Substitutions in a minibinder against maltose O-acetyltransferase

The target was maltose O-acetyltransferase from Methanomicrobia, possibly a single domain of it. Its site was a largely hydrophobic stretch of helices and loops near the N-terminus, bordered by lysine and arginine side chains. The binder was a three-helix protein of 71 residues. Every structure here was modeled, and every binding outcome is a prediction drawn from those models rather than a measurement.

Target sequence: MNWDWKKKILKPLAKMMPLSKLRVALFRLSGYSIGKDVFISEDLIISDNLHDMNVFIGDRASIGPRVTLVTSSGPNMSKIEPHVKVVNGGKIRIENDAWIGAGAIILPNVTIGEGAVVGAGAVVIKDVPPYTVVAGVPAKEIKKLEWKK

Starting binder: SEEEMIKGVLKYFAEISKEMFRDKDSRKEFIEFLKEVIKEVENDEDLDEESKEMLKSFFREFIKFVEELDQ

The two are predicted to dock like this:
């Protein structure tokens, strides 16, 4: 399958589709590892390089609208480029049953643990432990979920 | 209806993407790509049969659109 067209065609299509099941399928076909029973709301943005395959979403994860996953970042064309840290090919892993709130931003090389909750609008710069709720900019733990398996 | 919305997405997206297929060789390659997408949709273990049919129908119509560019 043509790799360039996976991201140039299927990824924009995924964003345009009205049903979560179709969005999930098209994001998976774009080359991302996405488990079963995942919910992806409107306007998911995955900011990566054309050939990156560095986003992993586990089973039953729930992703709110306007979430941004950043795996690669740098100041294109800017003269500051040699003076800042650039990330290429970073990884994002969202484990099973995690819940990502609307408008959250997940930075490169972050794992969102199983059953973790990311509050709406949070900017997550470090791993979130399992069954932990984080919120804010930068995101910080606000509580742990109380549930028994 | 959801079918009407999906048809609208096809009409819009096929039209804006046609500039990517200006020559016959790129159109042939794109059609083969879309055929492979249909195969992967058929093999998706998470989709129900109704969703599979929606996507396959979408990409079959996309193929027709590309084929008609050759006149």
């Amino acid at each position: 399958m043509n790799w360039d067209w996976k991201k140039k065609i299927l990824k924009p299509l995924a964003k345009m589709m009205p049903l979560s099941k179709l969005r999930v399928a098209l994001f998976r076909l774009s080359g991302y590892s996405i488990g079963k029973d995942v919910f992806i709301s409107e306007d998911l943005i995955i900011s990566d390089n054309l050939h990156d395959m560095n986003v992993f979403i586990g089973d039953r994860a729930s992703i709110g609208p306007r979430v941004t996953l950043v795996t690669s970042s740098g100041p294109n064309m800017s003269k500051i480029e040699p003076h800042v840290k650039v990330v290429n090919g970073g990884k994002i892993r969202i484990e099973n049953d995690a819940w990502i709130g609307a408008g959250a931003i997940i930075l490169p090389n972050v794992t969102i643990g199983e059953g973790a909750v990311v509050g709406a609008g949070a900017v997550v710069i470090k791993d979130v432990p399992p069954y932990t709720v984080v919120a804010g900019v930068p995101a910080k733990e606000i509580k742990k979920l109380e549930w028994k398996k | 209806s959801e079918e009407e919305m999906i048809k609208g997405v096809l009409k819009y997206f096929a039209e804006i993407s046609k500039e990517m297929f200006r020559d016959k060789d790129s159109r042939k390659e794109f059609i083969e790509f879309l055929k492979e997408v249909i195969k992967e949709v058929e093999n998706d273990e998470d989709l129900d049969e109704e969703s599979k049919e929606m996507l396959k129908s979408f990409f079959r119509e996309f193929i027709k659109f590309v084929e008609e560019l050759d006149q």

Each trial made one or two substitutions in the current lead, the best binder up to that point, beginning with the starting design.

1. F13→I and L55→N were made together. Binder F13, in helix 1, had rested against target I9, P12, L13 and M16, and binder L55, in helix 3, against target L22 and L26. Predicted affinity was far lower than the current lead's. The variant could not be placed reliably on the target. Removing an aromatic ring and putting a polar amide against leucines could each have hurt, but their effects were not separable.

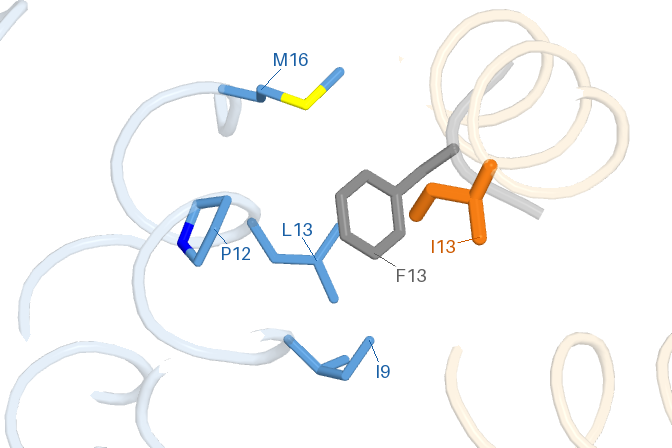
F13→I laid onto the earlier design's pose, with the old side chain gray, the new one orange and target I9, P12, L13 and M16 blue. The close-ups each come from a single predicted structure, whose polar contacts are dashed; the text follows the consensus of the predictions, so the two can differ.

2. F33→M replaced a helix 2 ring that touched target M1, W5, K6, I9 and L10. The variant was expected to bind much less tightly than the current lead. Methionine kept only target K6, and binder E2 and I6 lost their contacts, although binder E40 gained a salt bridge to that lysine. A narrow, flexible chain probably could not cover the same surface as the ring.

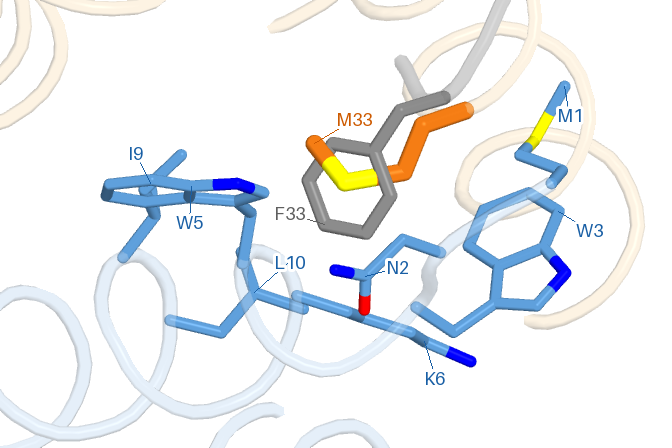
F33→M among target M1, W5, K6, I9 and L10.

3. E2→D shortened an acidic side chain in helix 1 that lay against target L19. It appeared inconsequential for predicted binding and was not kept. Aspartate still reached the same leucine, suggesting that glutamate's extra methylene contributed little.

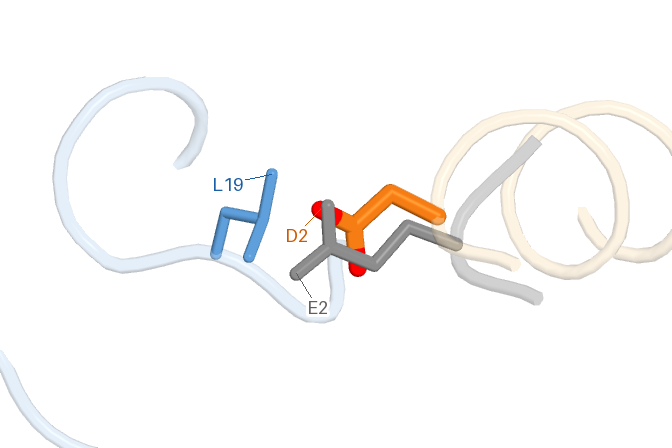
E2→D beside target L19.

4. E29→L changed a helix 2 glutamate that leaned on target W5. The result was modeled as a looser binder than the current lead. Leucine still met the tryptophan, while binder F13 lost target I9 and binder E40 paired with target K6. A hydrophobic side chain might seem the natural partner for tryptophan, but this position may be exposed enough to favor a polar tip.

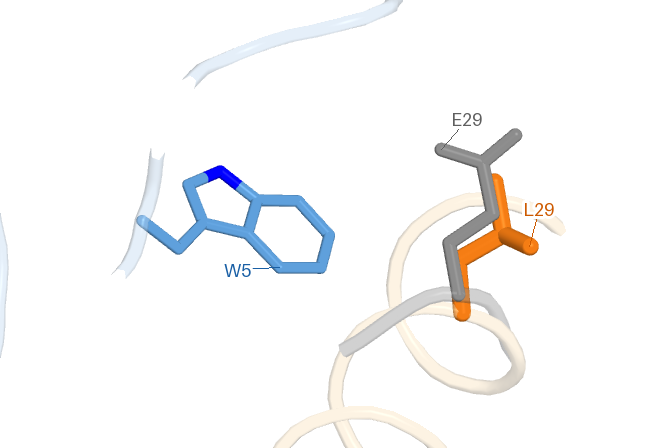
E29→L beside target W5.

5. S51→A removed the hydroxyl from a helix 3 residue that only grazed target K21 and L22. Predicted affinity was similar to that of the current lead, which stayed in place. Alanine just brushed target L22, so the hydroxyl probably did little at the interface.

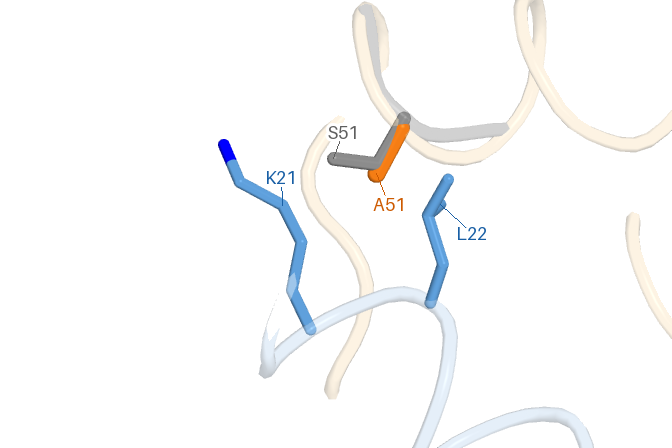
S51→A near target K21 and L22.

6. F33→I put a branched aliphatic residue where the ring had spanned target M1, W5, K6, I9 and L10. The variant was expected to bind far less tightly than the current lead. Isoleucine retained target W5 and I9, but binder F30 lost target W5, and binder V37 and E40 lost target M1. The salt bridge from binder E40 to target K6 formed again. Hydrophobicity alone seemed insufficient without the ring's shape.

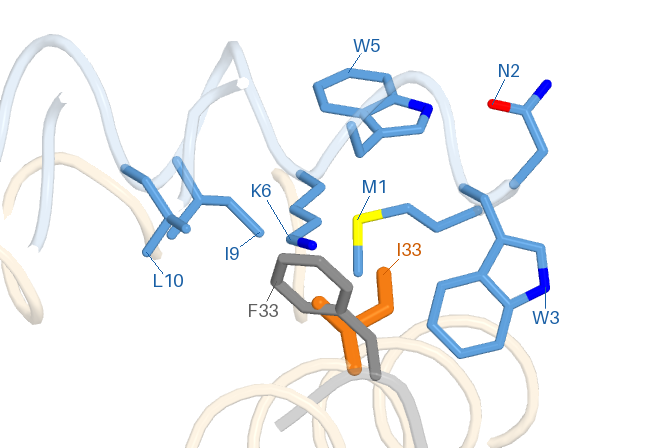
F33→I among target M1, W5, K6, I9 and L10.

7. F33→H offered a smaller, polar ring to the same patch of target M1, W5, K6, I9 and L10. It appeared strongly detrimental to predicted binding. Histidine touched target N2 and W5 and hydrogen-bonded to the latter. Binder V37 shifted from target M1 and L10 to W5, which binder E29 lost, while binder E40 and E45 formed salt bridges with target K6 and K36, respectively. The added polar interactions apparently could not replace broad nonpolar packing.

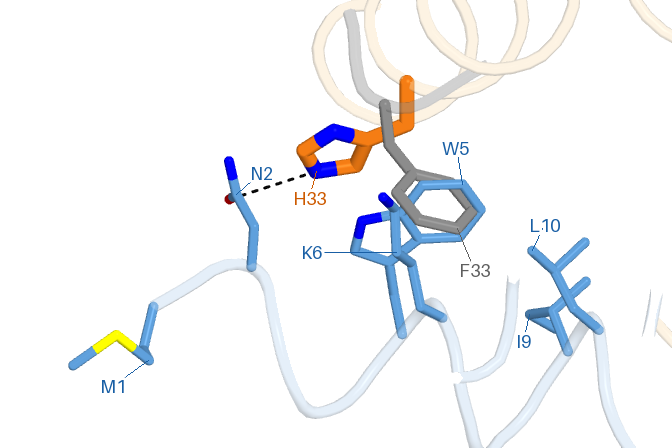
F33→H with target M1, N2, W5, K6, I9 and L10.

8. F13→L was combined with F21→W. Binder F13 had covered target I9, P12, L13 and M16, while binder F21, in a loop, had met target W5. The pair gave a far looser predicted binder than the current lead. No dependable bound arrangement emerged. Leucine may have underfilled its site, or tryptophan may have crowded its neighbors, but neither was tested alone.

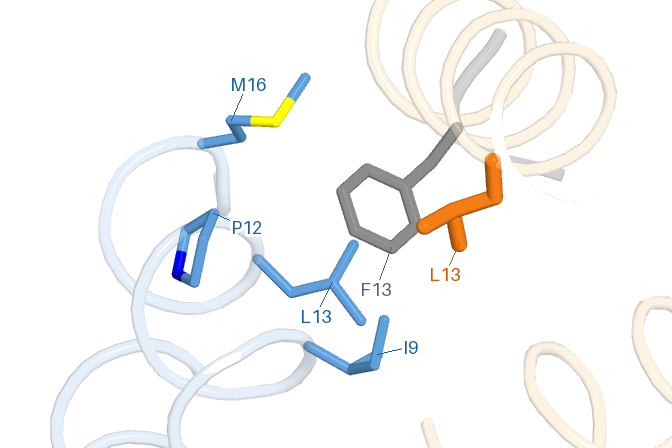
F13→L with target I9, P12, L13 and M16.

9. V9→I came with D46→L. Binder V9, in helix 1, had touched target M16. Binder D46, in a loop, had formed a salt bridge with target R28, contacted K36 and hydrogen-bonded to the backbone of target D37, close to that residue's like charge. Predicted affinity was similar to the current lead's, and neither substitution was kept. The isoleucine reached target M16 and M17, the leucine lay against target R28, G35 and K36, and binder I6 lost target L22. New packing and relief of repulsion may have balanced the lost interactions.

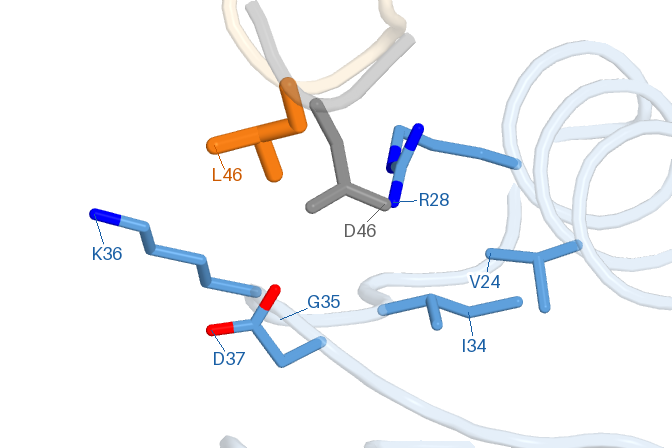
D46→L near target R28, G35, K36 and D37.

10. L55→I moved the branch point of the helix 3 side chain that met target L22 and L26. The variant was expected to bind much less tightly than the current lead. Isoleucine held target L22 but not L26, and binder F13 lost target I9. Since the two isomers are similarly hydrophobic, leucine's shape and reach were probably what mattered.

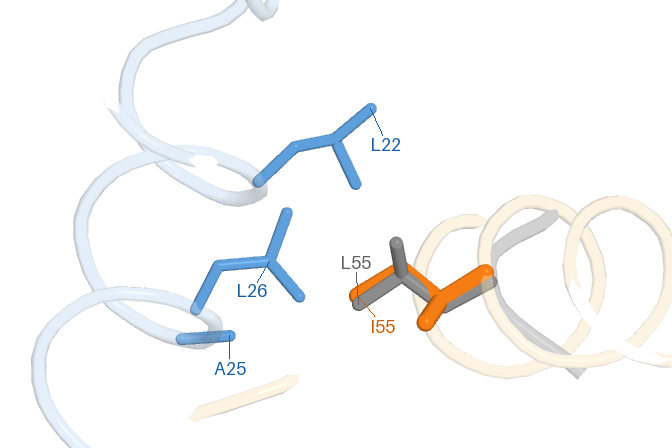
L55→I facing target L22, A25 and L26.

11. E40→I removed the charge from a helix 2 residue lying against target M1 and L29. It appeared detrimental to predicted binding. Isoleucine preserved those contacts, but binder V37 lost target L10 and binder I6 lost target L22. Branching near the backbone may have shifted how the binder sat, though the local contacts did not explain the decline.

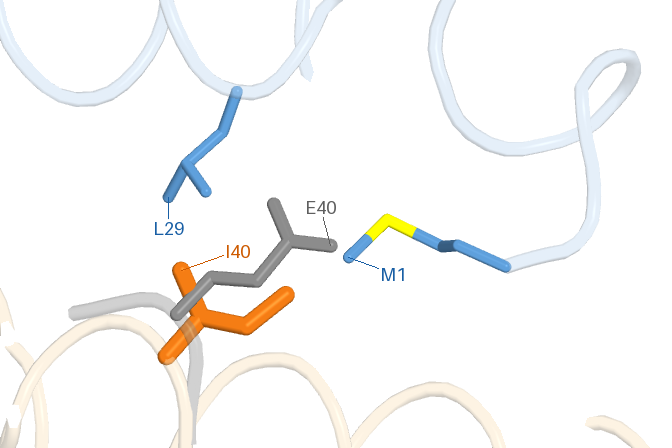
E40→I beside target M1 and L29.

12. V37→W and D44→Y introduced large aromatic side chains. Binder V37, in helix 2, had touched target M1 and L10, and binder D44, in a loop, had made a salt bridge with target R28. The resulting binder was computed to be far looser than the current lead. Its placement on the target was uncertain. Crowding by tryptophan and loss of the charge pair were both plausible causes.

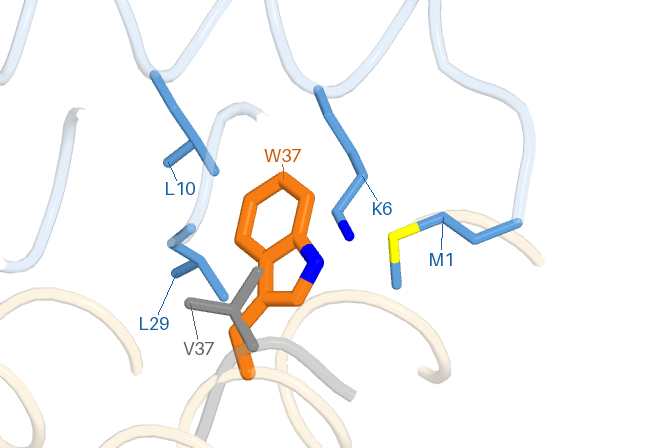
V37→W with target M1, K6, L10 and L29.

13. F33→V was paired with S51→A. Binder F33 had contacted target M1, W5, K6, I9 and L10, whereas binder S51 had only skimmed target K21 and L22. Predicted affinity was lower than the current lead's. Valine retained target M1 and K6, and alanine brushed target L22. Binder M20 lost target I9, and binder V37 and E40 lost target M1, despite new polar links from binder E29 to target W5 and binder E40 to target K6. Because S51→A alone had changed little, the missing ring was the likelier cause.

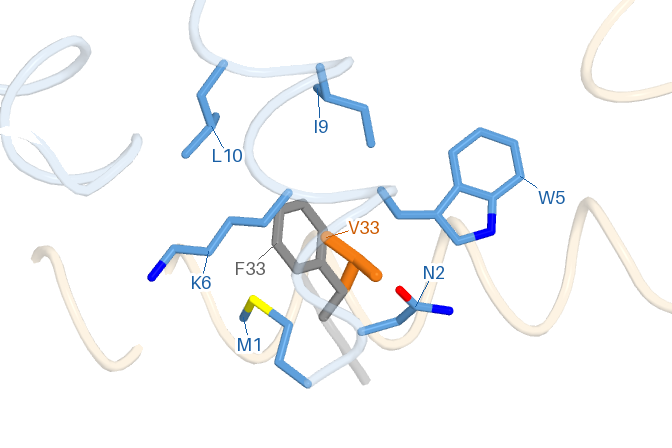
F33→V among target M1, W5, K6, I9 and L10.

14. E29→I replaced the helix 2 glutamate that rested on target W5. The variant was expected to bind far less tightly than the current lead. Isoleucine hardly reached the tryptophan, and binder E40 traded its contact with target M1 for a salt bridge to K6. Together with trial 4, this suggested a preference for a long, flexible, polar side chain, with branching near the backbone especially costly.

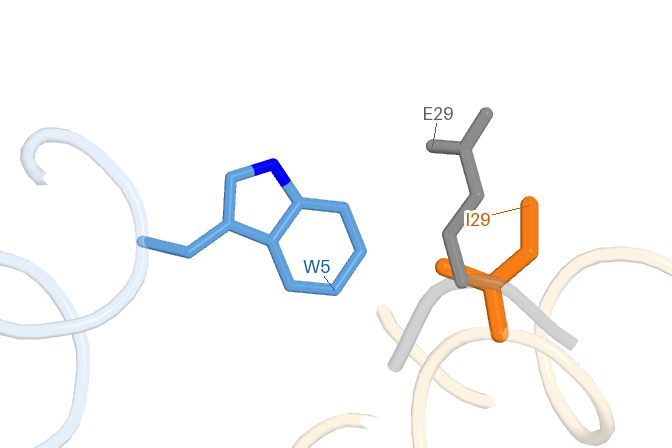
E29→I beside target W5.

15. E2→D and D46→L were combined. Binder E2 had touched target L19, while binder D46 had engaged target R28, K36 and the backbone of the like-charged D37. The pair appeared beneficial to predicted binding, and both were carried forward in the current lead. Aspartate kept target L19, and leucine lay along target R28, G35 and K36. Binder E40 gained the salt bridge to target K6, while binder V37 lost target M1 and binder L47 lost target K21. Leucine may have suited the aliphatic stems of arginine and lysine while avoiding repulsion. Still, E2→D alone and D46→L with V9→I had changed little, so neither substitution could take sole credit.

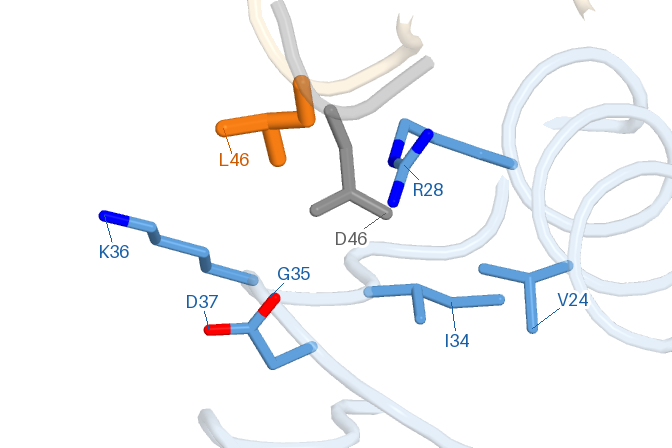
D46→L near target R28, G35, K36 and D37.

16. D48→N and L55→K were made together. Binder D48, in a loop, had formed a salt bridge with target K21, and binder L55 had sat against target L22 and L26. This gave a far looser predicted binder than the current lead, with no trustworthy bound geometry. Burying lysine against leucines was probably costly, but neutralizing the aspartate could also have contributed.

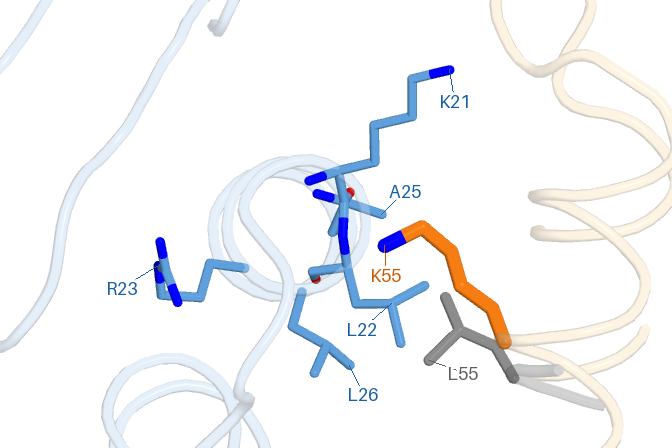
L55→K laid onto the earlier design's pose, near target K21, L22, A25 and L26.

17. F62→W enlarged a helix 3 aromatic residue that had made no consistent contact with the target. Predicted affinity was higher, and this variant became the current lead. Tryptophan reached target I9, binder F21 gained contact with target W5, and binder D44 added packing against target R28. Meanwhile, binder I6, F13 and M20 lost target L22, I9 and W5, respectively. The larger ring probably bridged a gap that phenylalanine could not.

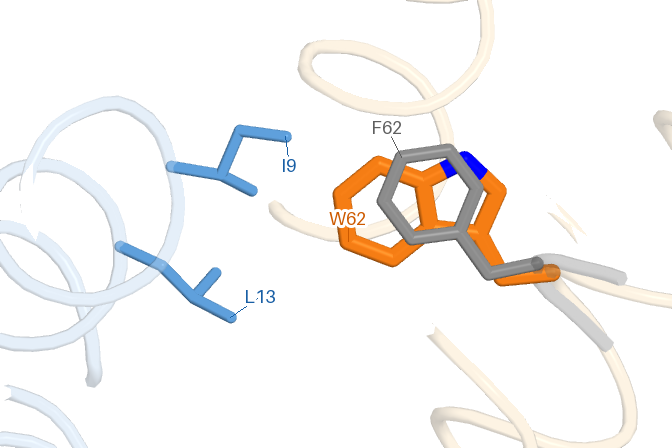
F62→W near target I9 and L13.

18. F13→P accompanied D44→N. In the current lead, F13 had contacted target P12, L13 and M16, and binder D44 had both packed and paired with target R28. The variant was expected to bind much less tightly. Proline made no lasting target contact, asparagine only grazed the arginine, and binder L46 lost target G35. Proline removed the ring and may have distorted helix 1, but its effect could not be separated from the lost salt bridge.

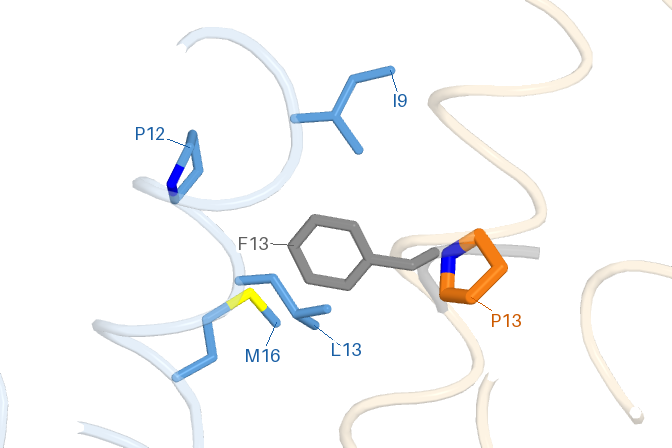
F13→P with target I9, P12, L13 and M16.

The best design overall came from trial 17 and carried E2→D, D46→L and F62→W. It was predicted to bind far better than the starting design, and its interface was modeled with confidence.

Final binder: SDEEMIKGVLKYFAEISKEMFRDKDSRKEFIEFLKEVIKEVENDELLDEESKEMLKSFFREWIKFVEELDQ

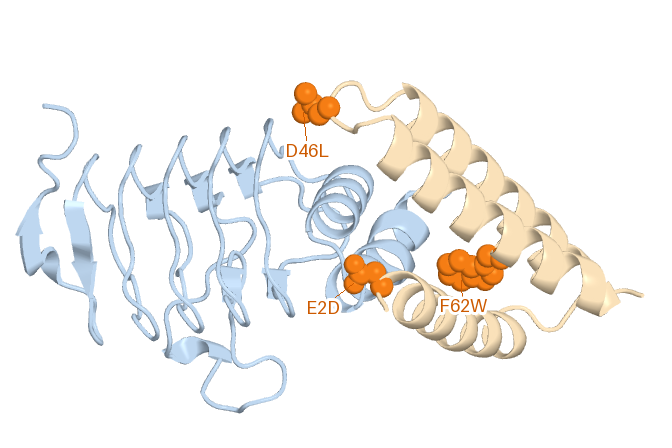
The final complex, with the target pale blue, the binder pale orange and the side chains from E2→D, D46→L and F62→W as orange spheres.

For this target, the predictions favored closely fitted hydrophobic side chains at the center of the interface. Binder position 33 preferred phenylalanine against target M1, W5, K6 and L10, position 55 preferred leucine against target L22 and L26, and position 62 benefited from a tryptophan that reached target I9. Binder F13 also seemed worth preserving, although it was only ever changed alongside another residue. Binder F30, F58 and F59 completed this surface but went untested.

Around that center, the predictions favored glutamate at binder positions 29 and 40, and leucine at 46 when accompanied by aspartate at 2. They were also consistent with keeping binder D44 and D48 opposite target R28 and K21, though that evidence came only from paired substitutions. They argued against shrinking the central aromatics, placing isoleucine at binder position 29, 40 or 55, and, less directly, putting polar residues at 55, a bulky ring at 37 or proline at 13. An extra salt bridge was no assurance of improvement: the one from binder E40 to target K6 appeared in better and worse variants alike.